Tuning a nanobody against an actinomycete chitin-binding domain

The surface this nanobody covered lay across several strands and neighboring loops of a chitin-binding type-3 domain-containing protein from Actinomycetes. It offered a tryptophan, a phenylalanine, a proline and leucines to pack against, with polar and charged side chains around them. Every structure and binding effect described here was predicted by computation, and nothing was measured.

Target sequence: MVAVTALVAGGLVGTGTAAQAAPTNCNSSTLANGYWVFCGSGSGEYRAAITCWYNNGASSRNRFGPWRLAGALPSEVSCTSSEELGGYWIEKRG

Starting nanobody: QVQLQESGGGLVQAGGSLRLSCAASGNTSLINSIGWYRQAPGKEREFVAAIFSNGDIIYADSVKGRFTISRDNAKNTVYLQMNSLKPEDTAVYYCASVSLDYWGQGTQVTVSS

A model of the two together, with the target as the first chain:
Amino acid sequence: MVAVTALVAGGLVGTGTAAQAAPTNCNSSTLANGYWVFCGSGSGEYRAAITCWYNNGASSRNRFGPWRLAGALPSEVSCTSSEELGGYWIEKRG
Amino acid sequence: QVQLQESGGGLVQAGGSLRLSCAASGNTSLINSIGWYRQAPGKEREFVAAIFSNGDIIYADSVKGRFTISRDNAKNTVYLQMNSLKPEDTAVYYCASVSLDYWGQGTQVTVSS
């Protein structure tokens, strides 16, 4: 734990936890049928995540790129050629 | 099946330049995006640069402004132009798909002071 001089009243919960919590400085963009993400700073791991529609749009599934350490490598994922890209987002974990 | 083959490594004095090539062969439709990575002895593998299928490019902060990634789709080849080389750039350089499902064998770059 970060050294806290004496018992800092009420301050222990905020900044330290936020500083550790997540990948930051993230850039991303869609591809023709996919999504890429690169988080250049922070801590923890991240991955690209997408929803792919199939069965004429009646069904969906989520697909995920590989988990990456923050600052290390980009993550990328695409739907198959028979699917259509729907939603996209970044997943993060500590 | 896809194969990636790096070339262009070598020994160069600090301040010099090298151009690495990453040629893709086989079922290249399986590769959307290509990155360059490097690993120095005793260190973890480090991201250098990537070019995505839509043409987006990213660089590690340590090489931004000195290295340029580019792609020649007709040749299925991705290039890494490395200028203003420093001893700290000494490493084995790998090209790989961004997914890391496909890797090259690596090419040694050594920058002497």

Numbering runs sequentially along each chain, without an antibody scheme, and edits always refer to the binder. At the start, binder CDR2 residues Phe52, Asp56 and Ile58 surrounded target Trp36, while framework Tyr37 and Phe47 rested on target Leu73. CDR3 reached target Arg68, Pro74 and Glu76, and Ser33 in CDR1 hydrogen-bonded to that glutamate. The starting design served as the initial running best.

Trial 1 was F52Y+D56S. Phe52 had packed against target Trp36 and Pro74, and Asp56 had both touched and hydrogen-bonded to Trp36. Predicted affinity was far lower, and no reliable binding pose emerged. Adding a hydroxyl to one side chain and shortening the other may have disturbed the fit around the tryptophan.

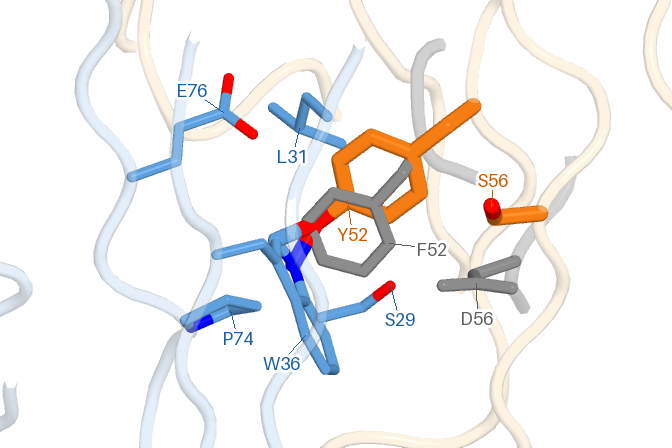
F52Y+D56S near target Trp36 and Pro74, with old side chains in gray, new ones in orange and target residues in blue. In every panel, a dashed line is a polar contact in that particular model; only those that persist from model to model count as bonds in the text.

Trial 2, S99D+L100Q, changed two CDR3 residues: Ser99 had grazed target Arg68, and Leu100 had leaned on it. The pair was predicted to be neutral and was not kept. Asp99 lay against the like-charged target Glu76, while Gln100 found no stable partner. This suggested that the leucine's contact contributed little in this pose.

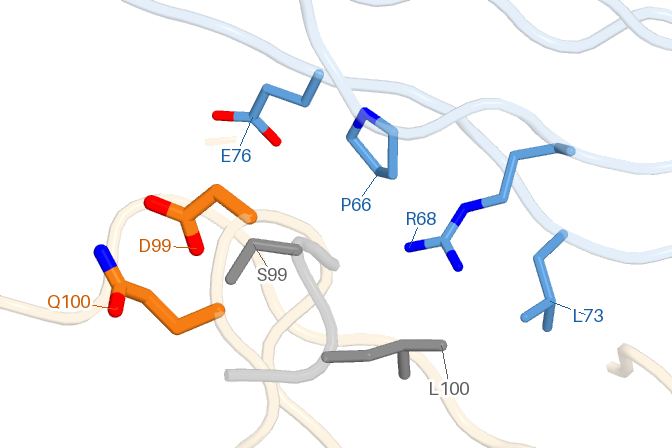
S99D+L100Q beside target Arg68, Leu73 and Glu76.

In trial 3, F52D+I58T replaced Phe52 along with Ile58, which had contacted target Trp36, Phe38 and Pro74. This was computed to be strongly unfavorable, leaving the placement uncertain. Both replacements were smaller and more polar, probably a poor match for those nonpolar rings.

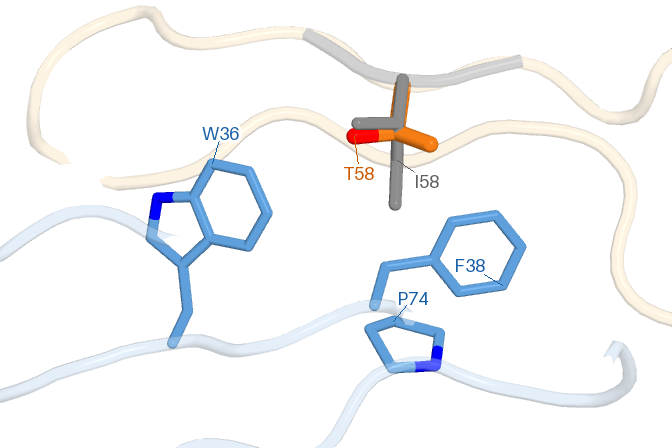
I58T laid onto the earlier pose, with target Trp36, Phe38 and Pro74.

Trial 4 tested F52R+N54V. Next to Phe52 and its ring contacts, Asn54 had hydrogen-bonded to the backbone of target Thr30 and touched Leu31. Predicted affinity fell sharply, with no dependable pose. Valine cannot make that side-chain bond, and arginine would bring charge to a greasy spot, so either could have hurt.

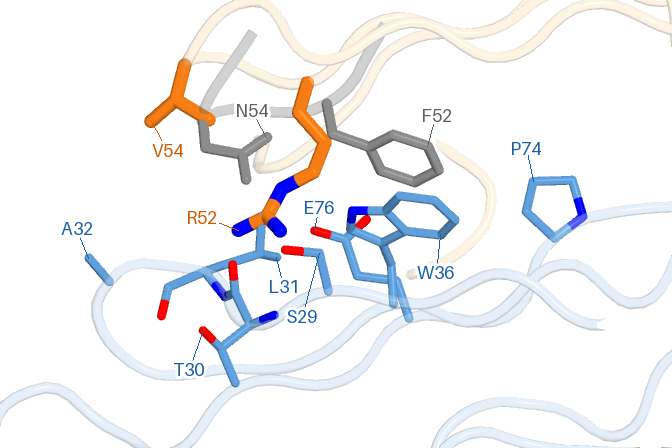
F52R+N54V laid onto the earlier pose, near target Thr30, Leu31, Trp36 and Pro74.

Trial 5, F52H+N54H, put histidine at the same two sites, which had faced target Trp36, Pro74, Thr30 and Leu31. The combination was predicted to be highly deleterious and could not be placed with confidence. Histidine keeps a flat ring but is much more polar than phenylalanine, which may have mattered.

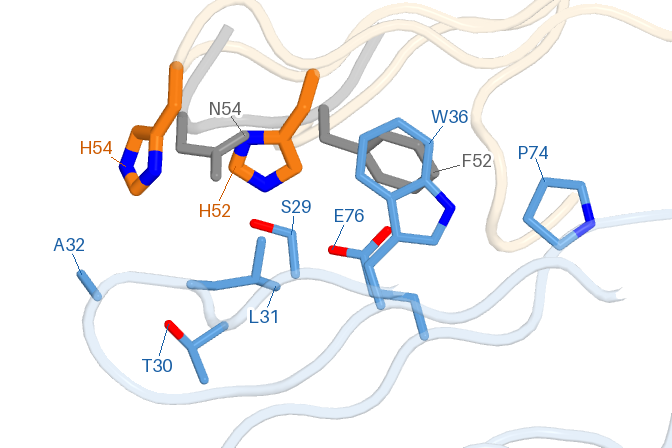
F52H+N54H with target Thr30, Leu31, Trp36 and Pro74.

For trial 6, A50G+L100S shortened Ala50, which had no lasting target contact, and Leu100, which had rested on target Arg68. Predicted affinity was lower and the pose was unresolved. The contacts did not explain this well, since Leu100 had been replaceable in trial 2, though glycine might have loosened the base of CDR2.

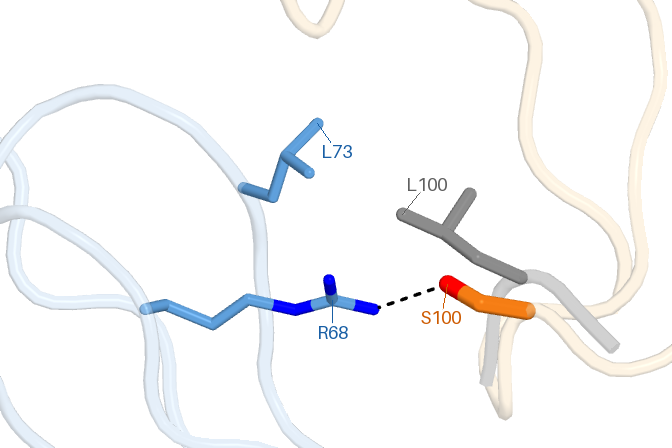
L100S beside target Arg68 and Leu73.

Trial 7 combined N54Y+S99V, giving up the Asn54 bond to the target Thr30 backbone and the light touch of Ser99 on target Arg68. It was computed to be unfavorable, again without a trustworthy pose. Losing the bond or fitting a bulky ring into the CDR2 turn could have been responsible.

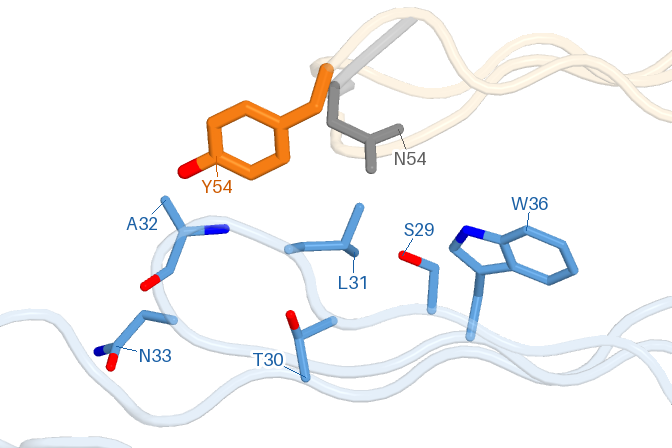
N54Y laid onto the earlier pose, near target Ser29, Thr30 and Leu31.

Trial 8 was D56Y+S99Y, replacing the aspartate bonded to target Trp36 and the serine near target Arg68. Predicted affinity dropped a long way. No clear pose was found, so crowding by the two large rings was only a guess.

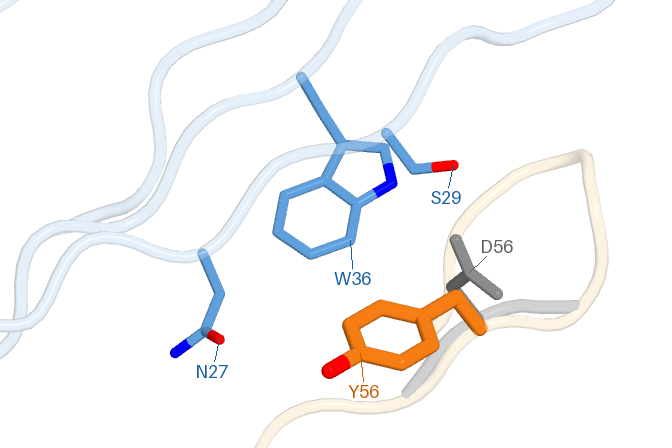
D56Y laid onto the earlier pose, with target Asn27, Ser29 and Trp36.

Trial 9, D56I+S99L, changed the same neighbors of target Trp36 and Arg68. It was predicted to be strongly beneficial and became the running best. The nanobody shifted, putting Ile56 against target Ser29 and Leu99 against target Glu76. Binder Phe47 gained contact with target Trp36 and a backbone-to-backbone hydrogen bond with Ala72, and binder Tyr37 reached target Pro74. Binder Ser33 and Asn54 lost their original hydrogen bonds, and Phe52 left target Pro74. The aliphatic replacements apparently allowed a better overall seating, although neither could be credited alone.

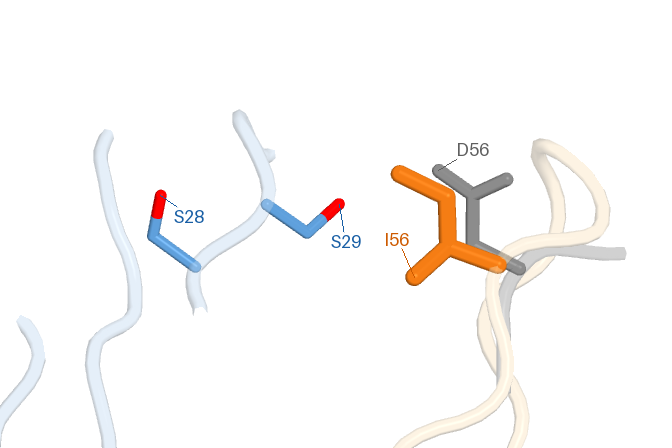
D56I near target Ser28 and Ser29, with the old binder laid onto the new pose.

Trial 10 added I58Y+L99F. Ile58 now sat on target Asn27, Ser28 and Trp36, and Leu99 on Glu76. The result was computed to be very unfavorable. Tyr58 hydrogen-bonded to target Ser29 and the Ser28 backbone, and Phe99 spread over target Leu31, Gly34, Tyr35 and Glu76 through Ser78. However, binder Ala50 lost target Trp36, and binder Asn54 and Ile56 lost target Ser29. The larger rings seemed to win their own contacts at the expense of the CDR2 fit.

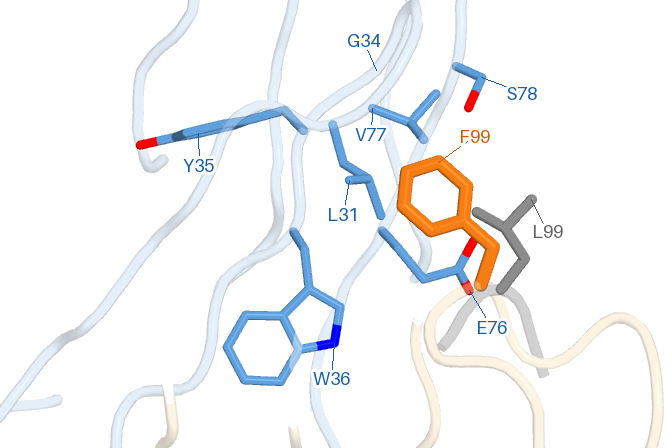
L99F among target Leu31, Gly34, Tyr35, Glu76, Val77 and Ser78.

In trial 11, F52D+I58L altered two residues flanking target Trp36, with Phe52 also covering target Ser29 and Leu31. Predicted affinity was much lower and no pose was convincing. A carboxylate in this nonpolar site was the likelier problem, but the leucine could not be cleared.

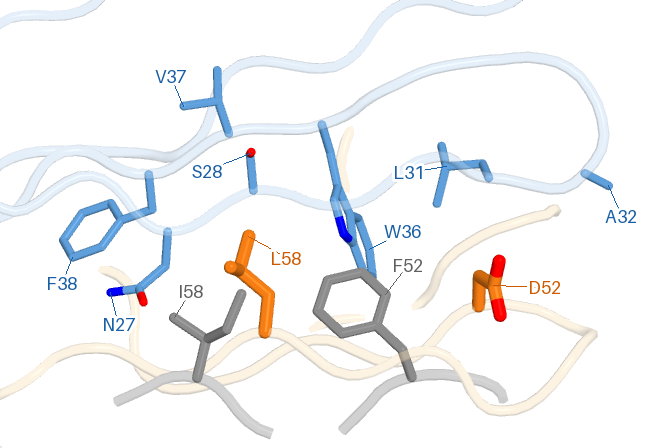
I58L+F52D near target Asn27, Ser28, Leu31 and Trp36.

Trial 12, L99W+L100Q, replaced the leucine on target Glu76 and the one brushing target Arg68. It was predicted to be deleterious. Trp99 reached target Leu31, Gly34, Tyr35 and Glu76, and Gln100 hydrogen-bonded to Glu76, but binder Ile56 and Ile58 came away from target Ser29 and Ser28. As in trial 10, a ring at 99 may have levered CDR2 out of position.

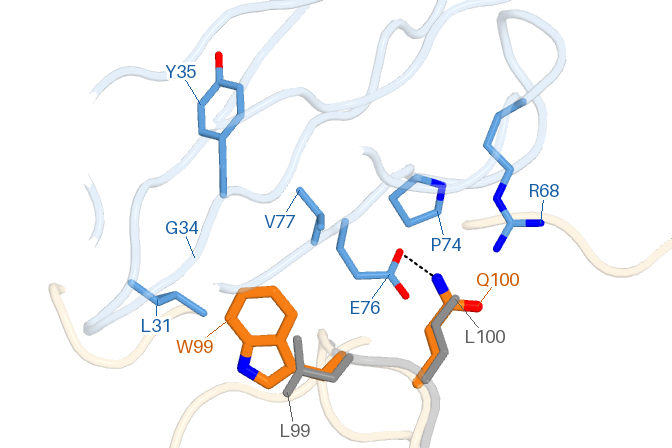
L99W+L100Q with target Leu31, Tyr35, Arg68 and Glu76.

Trial 13 made the conservative pair F52Y+I58L, where both old residues had packed on target Trp36 and the strand beside it. Predicted affinity was far lower, with no settled pose. That an added hydroxyl and a moved branch could cost so much suggested a shape-sensitive fit at one or both sites.

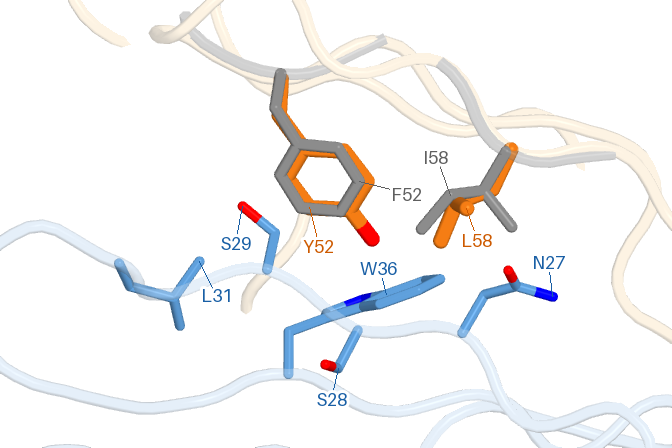
F52Y+I58L laid onto the earlier pose, near target Asn27, Ser29, Leu31 and Trp36.

Trial 14 was V98A+L99S. Val98 had lain against target Trp36 and bonded to it through its backbone, while Leu99 had contacted target Glu76. The pair was computed to be highly favorable and became the running best. Ala98 only skimmed target Leu31, Trp36 and Glu76, and Ser99 hardly reached Glu76. These sparse contacts did not explain the gain, though a slimmer CDR3 may have let the rest of the binder settle.

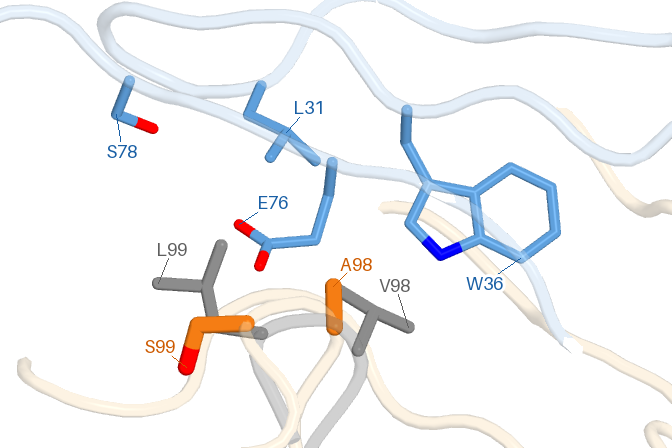
V98A+L99S near target Leu31, Trp36, Glu76 and Ser78.

Trial 15, A98I+S99R, enlarged those two residues, both in light contact with target Glu76. Predicted affinity went down steeply. Ile98 packed along target Pro74 to Glu76 and made backbone hydrogen bonds to Arg68 and Glu76, while Arg99 formed a salt bridge with Glu76 and a hydrogen bond to Ser78. Binder Ala50 lost target Trp36, however. Position 98 had returned to roughly its starting partners, so the added bulk perhaps favored a poorer seating.

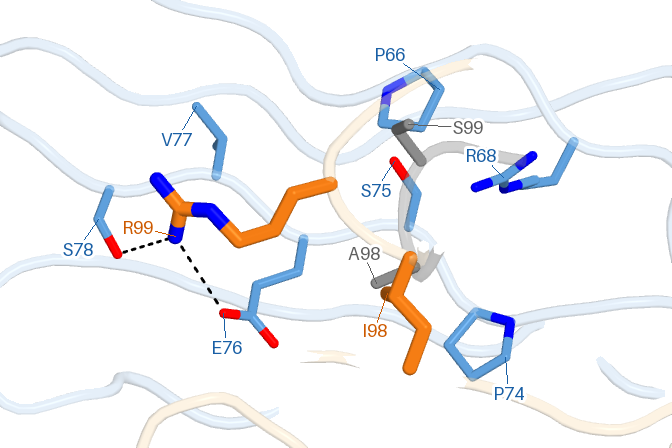
A98I+S99R near target Arg68, Pro74, Glu76 and Ser78, with the old binder laid onto the new pose.

Trial 16 introduced I56H+A98F. Ile56 had rested on target Ser29, and Ala98 had just reached target Leu31, Trp36 and Glu76. This was predicted to be severely deleterious and gave no credible pose. Limited room at 98 would fit the previous two trials, but the histidine might also have contributed.

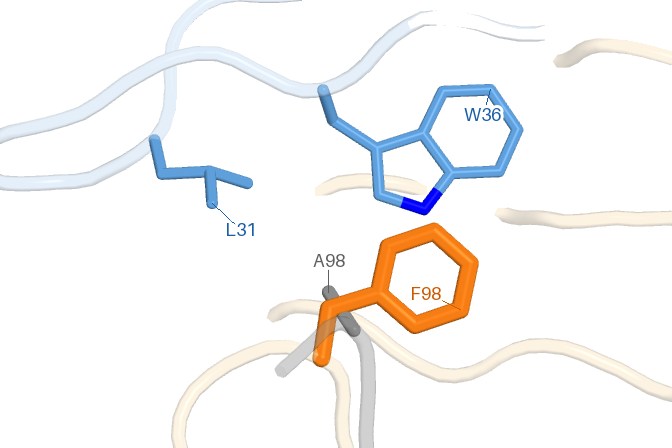
A98F laid onto the earlier pose, beside target Leu31 and Trp36.

Trial 17 was S99L+L100K. Ser99 had made only glancing contact with target Glu76, as had Leu100 with target Arg68 and Pro74. Predicted affinity was higher, and this became the running best. Leu99 packed against target Leu31, Glu76, Val77 and Ser78. Lys100 lay along target Pro74 and Glu76, hydrogen-bonding to the proline's backbone and forming a salt bridge with the glutamate. These gains apparently outweighed the nearby positive charge of target Arg68. Leucine had been removed in trial 14, so its value at 99 may have depended on its neighbors.

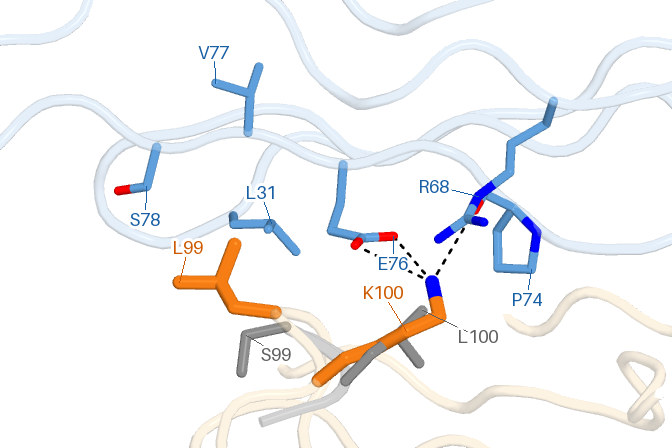
S99L+L100K with target Leu31, Arg68, Pro74, Glu76, Val77 and Ser78.

Trial 18, N32G+F52V, changed binder Asn32, at the edge of target Ala32, and Phe52, which covered target Ser29, Leu31 and Trp36. It was computed to be strongly unfavorable, and the pose became uncertain. Valine probably could not fill the space left by the ring, although glycine may also have loosened CDR1.

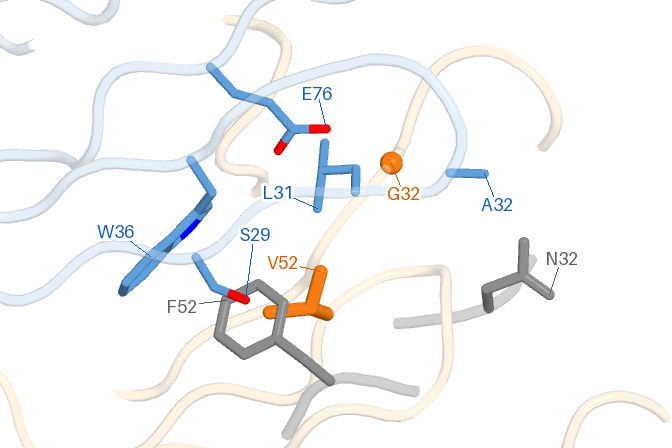
N32G+F52V near target Ser29, Leu31, Ala32 and Trp36.

The best design overall came from trial 17 and carried D56I+V98A+S99L+L100K. Its predicted affinity was far higher than the starting design's, and its interface was modelled with confidence.

Final nanobody: QVQLQESGGGLVQAGGSLRLSCAASGNTSLINSIGWYRQAPGKEREFVAAIFSNGIIIYADSVKGRFTISRDNAKNTVYLQMNSLKPEDTAVYYCASALKDYWGQGTQVTVSS

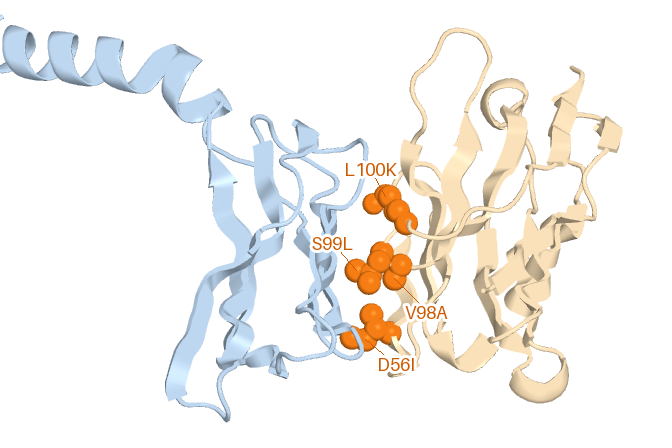
The final complex, with the target in pale blue, the binder in pale orange and side chains that differ from the start as orange spheres.

The predictions favored a close nonpolar fit around target Trp36, supplied by binder Phe47, Ala50, Phe52 and Ile58. Every variant that replaced Phe52 or Ile58 had much lower predicted affinity, though each also carried a second edit. At target Ser29 the favored arrangement was a hydrogen bond from binder Asn54 and aliphatic packing from Ile56. The framework mattered in the model too: Tyr37 and Phe47 covered target Pro74, and Asp61 hydrogen-bonded to target Asn25 and Ser41.

In CDR3, the predictions favored a small residue at 98, a leucine at 99 against target Leu31 and Glu76 to Ser78, and a lysine at 100 paired with target Glu76. They argued against polar or smaller replacements for Phe52, bulk at 98, aromatic rings at 99, and any new contact bought by loosening the hold of CDR2 on target Trp36 and Ser29.